User: How does this antibody Fv sit on its target, a methionyl/leucyl tRNA synthetase domain-containing protein from Nitrososphaerota?

Target: MRTPNISCKIEITSSINPSEDPQKIETAILNIFPSAKIKIDNFSITSNSKDLNLLEKIYDVIHLNQSQKIYQRQLEKNLDNDSTWFYLNKQAALVGTVVLCEEADESPLGPIKVVLTSPNIDSILDWLILPN

Starting design: VH: QVQLVQSGGGVVQPRRSLRLSCAASGFTLGENNMHWVRQAPGKGLEWVAVIFGYIGATYYADSVKGRFTVSRDNSKNTLYLQMNSLRAEDTSVYYCARLPKNQRKRSPNKPPSFTWGQGTLVTVSS VL: QPVLTQPPSASGSPGQRVTISCSGSSSDFEDYYINWYQQLPGTAPKLLIYSNDKRPSGVPDRFSGSKSGTSASLAISGLQSEDEAVYYCAASEGILQKSVVFGGGTKLTVL

Modelled complex:
Amino acid sequence: MRTPNISCKIEITSSINPSEDPQKIETAILNIFPSAKIKIDNFSITSNSKDLNLLEKIYDVIHLNQSQKIYQRQLEKNLDNDSTWFYLNKQAALVGTVVLCEEADESPLGPIKVVLTSPNIDSILDWLILPN
Amino acid sequence: QVQLVQSGGGVVQPRRSLRLSCAASGFTLGENNMHWVRQAPGKGLEWVAVIFGYIGATYYADSVKGRFTVSRDNSKNTLYLQMNSLRAEDTSVYYCARLPKNQRKRSPNKPPSFTWGQGTLVTVSS
Amino acid sequence: QPVLTQPPSASGSPGQRVTISCSGSSSDFEDYYINWYQQLPGTAPKLLIYSNDKRPSGVPDRFSGSKSGTSASLAISGLQSEDEAVYYCAASEGILQKSVVFGGGTKLTVL
């Protein structure tokens, strides 16, 4: 995976429901985003980064599984100004599996939300989605 | 102020090579997707190739794949089309262009970026 | 990639409204965005409509685009003699433009 020299903010969030173990949610996020720096509060787990290498597993899943069209649809649907976002299944992430959700309720107890923000967001999407 | 100025066309024999140039001003070429589009005399427009901004990925129409190569020199803000193994059916006016990005939103928050060069005639004949 | 089919010609009188159709060959046409270009003789194409129905700055509002199902349309109201040109639809998928397909063009005659 080769990253473009483009400024991009990556925001990862997940809610913490009363029945959930925050450390399991942290594990789910770190399974997909190993270099994420985690912040835990009473109701949510968050991570912020400007390092596109954080997206390596997402990039690999998109290109190895040839799932560009599914990701393209979600990223395009959610594109607003300089930002877009997508959902990942939290339960699948706990076992290290990247599963894209179209809607939040497709992930039991809520999804992992990944927000990408860049003044050159179109070029970030080109990089993430275009086949090699 | 935004302009694409093309050069390098002419008459060339079949199976020979030619390189077209497209100099950009008023914007940074390497940050934009740049396209080549051709038009045979009296015919319609045919898309030829693209080079993507930043990452430099290239894609080609099936009719030219393996024979044509898009490249750029960002220090000269110039786009190139290397055309090898030329055929009579490659005879066309060649345009370089910046095509507008697709937008889903009803009211776009940025004006689209689009620019066409003036065109360069390439004639492949004996 | 879809094959785009346009009528080879269209005509109208000054002041009238004309529409030019662009039909896709496949069910995935709904995934594609349609641009419209005007080409006057001896000149480069000029963008009239992008992303199905959006008009760039400097294009009069008498030009409009729409897309429904497997078909797209360019409408020109208040037809003027300078509108006599060839009109092309073009399709690309989503926000990525790794390939573009042009229709065959429609020659509009104003009379």

Reply: All structures and binding effects here are predictions, not measurements, and may be mistaken. Numbering runs sequentially along each chain.

In CDR-H2, heavy-chain Phe52, Ile55 and Tyr59 cover a target patch around Asp126, Trp127 and Leu130, while heavy-chain Tyr54 meets target Ile6, Asn120 and Ser123. In CDR-H3, heavy-chain Lys101 and Lys110 form salt bridges with target Asp126 and Asp82, respectively. In CDR-L3, light-chain Ile95 and Leu96 lie across the target helices carrying Glu76 and Asp126.

User: Heavy-chain Ala57 has no steady contact with the target. What does A57K do?

Reply: Predicted affinity is higher, and this mutant becomes the parent. The lysine hydrogen-bonds to target Asn132 and the backbone of Leu130 and Pro131. Its length probably lets it reach acceptors that are too distant for alanine.

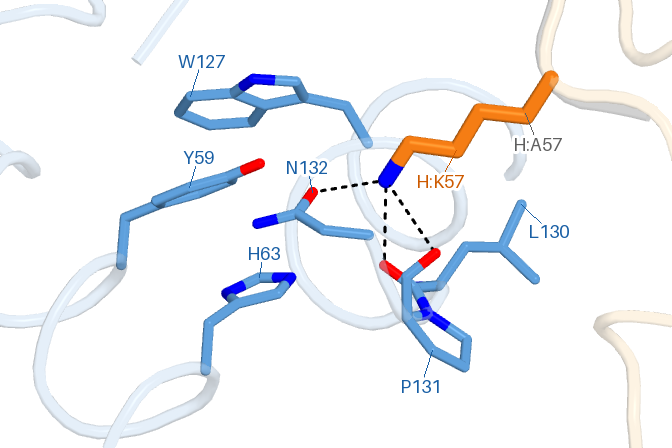
Heavy-chain A57K near target Leu130, Pro131 and Asn132, with the old side chain gray, the new one orange and target residues blue. The close-ups each come from a single predicted structure, whose polar contacts are dashed; some don't hold up in repeat predictions, and the text doesn't count them.

User: Heavy-chain Ile55 rests against target Trp127. What about I55N?

Reply: The mutant is far less likely to bind, by the model, so Ile55 stays. No reliable bound arrangement emerges. A polar amide is presumably a poor substitute for hydrocarbon against the tryptophan ring.

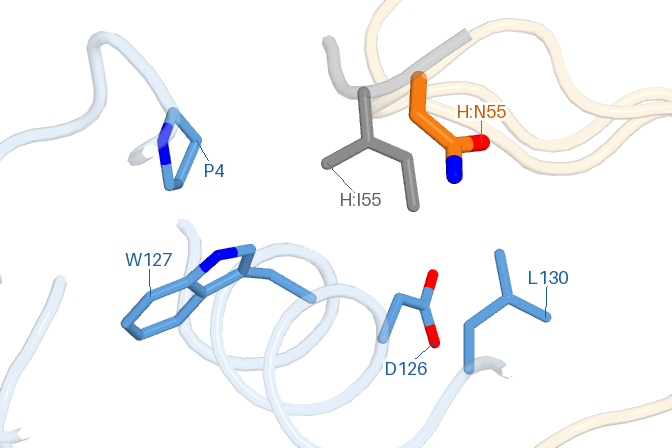
Heavy-chain I55N with target Pro4, Asp126, Trp127 and Leu130.

User: Light-chain Glu93 forms a salt bridge with target Lys69. How does E93N fare?

Reply: Predicted affinity is about the same, and the parent is kept. The asparagine only grazes target Gln72. The lost salt bridge seems to contribute little, as is common for charge pairs exposed to water.

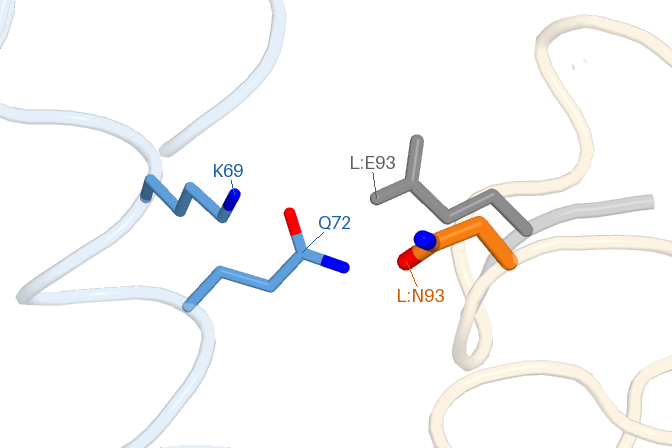
Light-chain E93N with target Lys69 and Gln72.

User: Heavy-chain Phe52 lies against target Asp126 and Leu130. What happens with F52A?

Reply: It is expected to be a much weaker binder and is dropped. The antibody has no dependable placement on the target, possibly because removing the ring leaves a gap over Leu130.

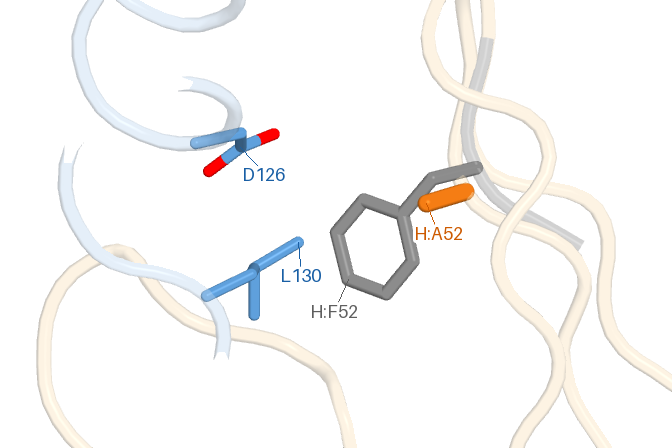
Heavy-chain F52A with target Asp126 and Leu130.

User: And heavy-chain F52D, replacing that same ring?

Reply: Predicted affinity is far lower, so Phe52 remains. The bound structure is uncertain, but aspartate would both remove nonpolar surface and bring a negative charge near target Asp126.

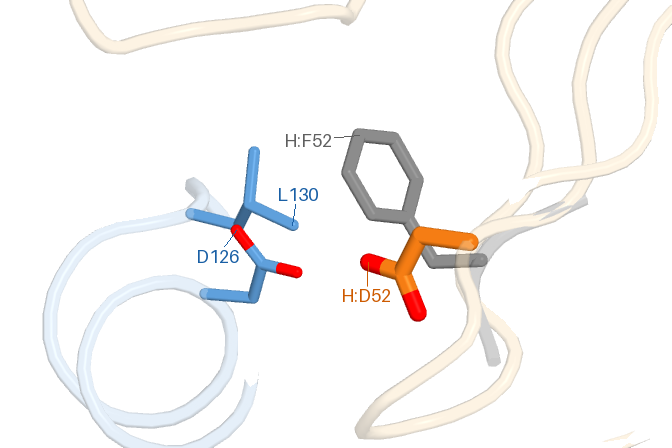
Heavy-chain F52D laid onto the parent's pose, with target Asp126 and Leu130.

User: Heavy-chain Pro108, in CDR-H3, touches target Asn81. What does P108N do?

Reply: The mutant is about as likely to bind, by the model, and the parent stands. Asparagine keeps the contact with target Asn81, suggesting that it does not depend on proline's rigid ring.

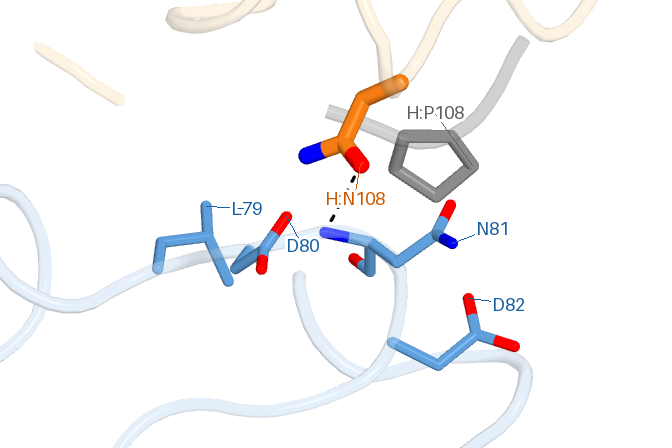
Heavy-chain P108N with target Leu79, Asp80, Asn81 and Asp82.

User: What about heavy-chain P108R, at the same contact with target Asn81?

Reply: Again predicted affinity hardly moves, and Pro108 is retained. Arginine also leans on target Asn81 and gains no salt bridge. This position appears to accept quite different side chains.

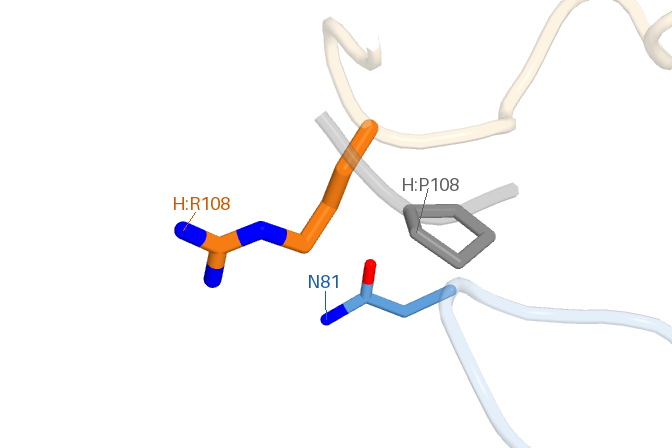
Heavy-chain P108R beside target Asn81, with the parent laid onto the mutant's pose.

User: Back at the ring covering target Asp126 and Leu130, how does heavy-chain F52E fare?

Reply: A much weaker binder is expected, and the parent is unchanged. Glutamate yields no trustworthy complex either. Charge repulsion may contribute, but since neutral alanine also fares badly, loss of the ring is the likelier common cause.

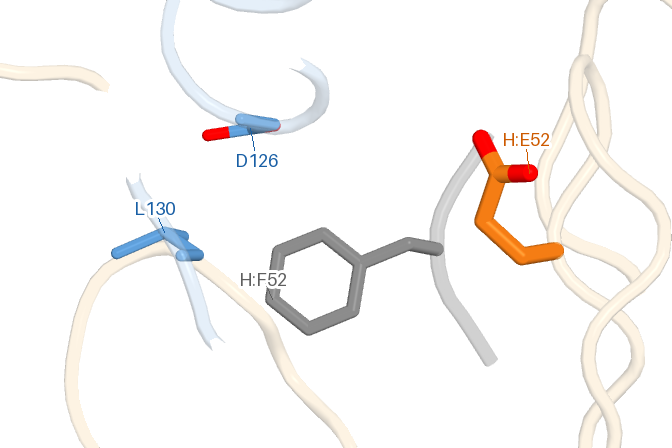
Heavy-chain F52E with target Asp126 and Leu130.

User: Heavy-chain Asn33, in CDR-H1, just brushes target Asp126. What does N33Y do?

Reply: By the model, this mutant is far less likely to bind, so Asn33 stays. Its contacts cannot be assigned with confidence. Tyrosine may simply be too bulky here, since a light contact need not mean spare room.

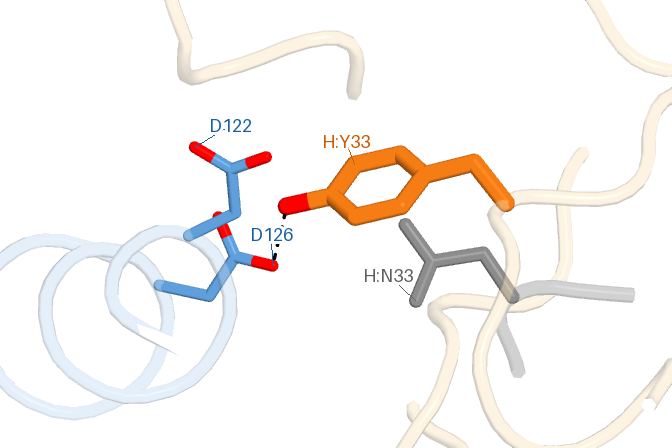
Heavy-chain N33Y with target Asp122 and Asp126.

User: Heavy-chain Tyr59 sits against target Leu130 and hydrogen-bonds to the backbone of target Pro131. What about Y59V?

Reply: This is expected to be a stronger binder and becomes the parent, carrying A57K + Y59V. Valine only skims target Leu130, but its neighbors adjust. Heavy-chain Lys57 gains hydrogen bonds to the target's own Tyr59 and Trp127 backbone, and heavy-chain Lys101 moves its salt bridge from target Asp126 to Asp122. Heavy-chain Arg104 loses its packing against target Glu76. The benefit may come from this rearrangement, as valine's own contact does not explain it.

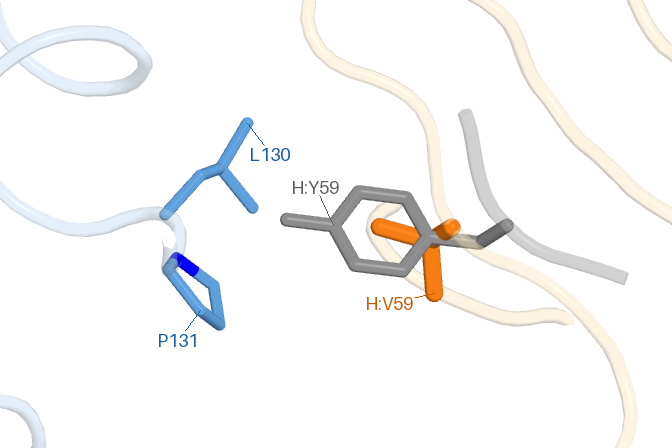
Heavy-chain Y59V with target Leu130 and Pro131.

User: Heavy-chain Val59 skims target Leu130, heavy-chain Gln103 has no lasting target contact, and light-chain Lys98 rests on Leu130. What does heavy-chain V59Y + heavy-chain Q103R + light-chain K98R do?

Reply: Predicted affinity is higher, and all three mutations pass into the new parent. Heavy-chain Arg103 lies against target Leu79 and forms a salt bridge with Asp122, while the restored tyrosine and light-chain Arg98 both contact target Leu130. The pose shifts: heavy-chain Lys101 pairs with target Asp126 again, and heavy-chain Lys57 trades target Tyr59 for the Pro131 backbone, though some CDR-H2 packing is lost. Giving both aspartates a positive partner plausibly helps, but no single mutation can take the credit.

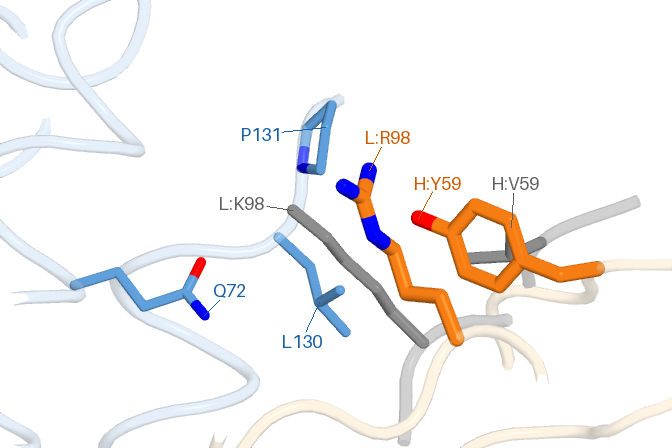
Light-chain K98R and heavy-chain V59Y with target Gln72, Leu130 and Pro131.

User: With heavy-chain Tyr59 back against target Leu130, how does Y59M fare?

Reply: Predicted affinity is far lower, so the tyrosine is kept. Methionine scarcely reaches target Leu130, and the antibody shifts. Despite some new packing elsewhere, heavy-chain Phe52 loses target Asp126, heavy-chain Lys110 loses its salt bridge to target Asp82, and light-chain Tyr33 loses a hydrogen bond to target Glu76. Valine also makes little contact yet helps in an earlier parent, so these wider losses may matter more than the missing ring.

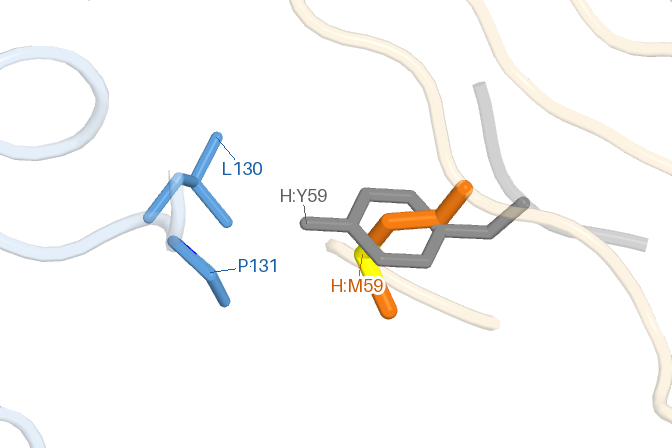
Heavy-chain Y59M with target Leu130 and Pro131.

User: Light-chain Ile95 nestles against target Glu76 and Leu125. What happens with I95L?

Reply: The mutant is less likely to bind, by the model, and is set aside. Leucine keeps both contacts, adds target Leu79 and hydrogen-bonds through its backbone to Glu76, while heavy-chain Ile55 loses touch with target Asp126. These contacts do not readily explain the decline, though isoleucine's branching may suit the loop better.

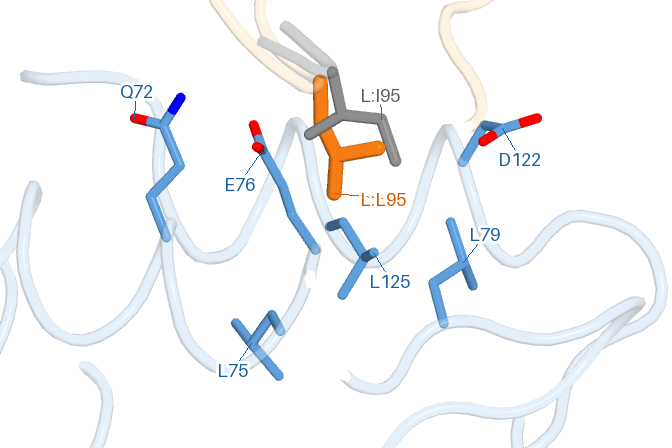
Light-chain I95L with target Glu76, Leu79 and Leu125.

User: Heavy-chain Phe52 covers target Asp126 and Leu130, heavy-chain Pro108 now has no steady contact, and light-chain Leu96 meets target Gln72, Asp126, Ile129 and Leu130. What about heavy-chain F52W + heavy-chain P108A + light-chain L96F?

Reply: The combination is expected to be a much weaker binder, and the parent stands. Tryptophan keeps the old ring's partners, alanine makes no stable contact, and light-chain Phe96 exchanges target Leu130 for Leu125. Heavy-chain Tyr59 also loses Leu130, and hydrogen bonds to target Pro131 and Glu76 disappear. The larger rings may crowd the interface, although the mutations' effects cannot be separated.

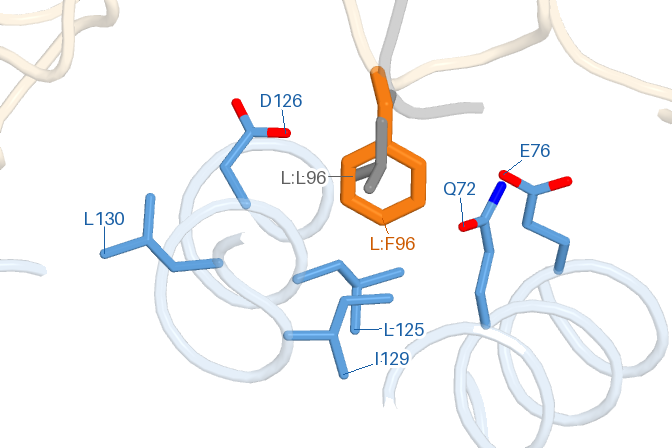
Light-chain L96F with target Gln72, Leu125, Asp126, Ile129 and Leu130.

User: Heavy-chain Lys57 hydrogen-bonds to the target backbone at Leu130 and Pro131, heavy-chain Lys101 touches target Asp122 and pairs with Asp126, and light-chain Gly94 grazes target Gln72 and Glu76. What does heavy-chain K57S + heavy-chain K101R + light-chain G94S do?

Reply: Predicted affinity is essentially unchanged, so none is carried forward. Heavy-chain Ser57 gives up the backbone hydrogen bonds, while heavy-chain Arg101 preserves lysine's contacts. Light-chain Ser94 hydrogen-bonds to target Glu76 as light-chain Tyr33 lets go of it, and the backbone of heavy-chain Ser107 gains a hydrogen bond to target Asn81. Gains and losses may roughly cancel.

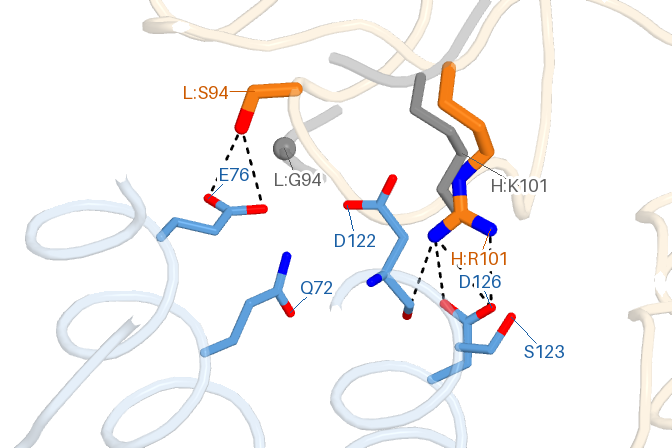
Heavy-chain K101R and light-chain G94S with target Gln72, Glu76, Asp122 and Asp126.

User: Which design comes out best overall?

Reply: It is the starting design with heavy-chain A57K + heavy-chain Q103R + light-chain K98R. Its predicted affinity is far higher than at the start, and its interface is modelled with confidence.

Final design: VH: QVQLVQSGGGVVQPRRSLRLSCAASGFTLGENNMHWVRQAPGKGLEWVAVIFGYIGKTYYADSVKGRFTVSRDNSKNTLYLQMNSLRAEDTSVYYCARLPKNRRKRSPNKPPSFTWGQGTLVTVSS VL: QPVLTQPPSASGSPGQRVTISCSGSSSDFEDYYINWYQQLPGTAPKLLIYSNDKRPSGVPDRFSGSKSGTSASLAISGLQSEDEAVYYCAASEGILQRSVVFGGGTKLTVL

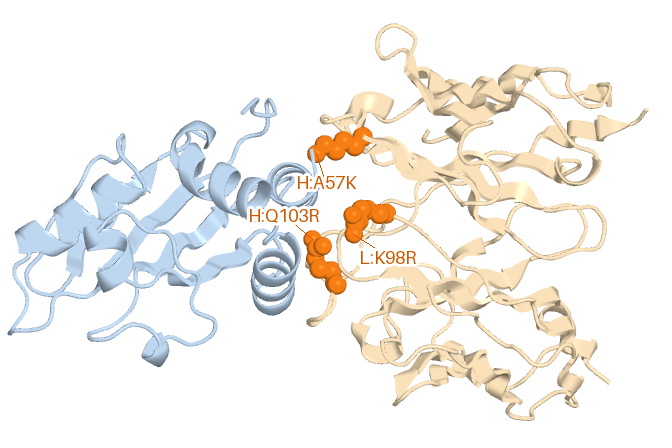
The final complex, with the target pale blue, the binder pale orange and side chains that differ from the start as orange spheres.

User: What does this target want from a binder?

Reply: The predictions favor a closely fitted nonpolar core over the target stretch from Leu125 to Leu130: heavy-chain Phe52 and Ile55, with light-chain Ile95 and Leu96. Around it they favor long, positive side chains, with heavy-chain Lys57 reaching the target backbone at Leu130 and Pro131, and heavy-chain Lys101, Arg103 and Lys110 meeting target Asp126, Asp122 and Asp82. Of those, only Lys57 has its benefit shown in isolation.

Heavy-chain position 108 and light-chain position 93 appear tolerant. Heavy-chain position 59 accepts tyrosine or valine in the settings tried, but methionine fares badly. The predictions also argue against small or acidic residues at heavy-chain 52, asparagine at heavy-chain 55, tyrosine at heavy-chain 33, leucine at light-chain 95, and probably enlarging heavy-chain 52 and light-chain 96 together.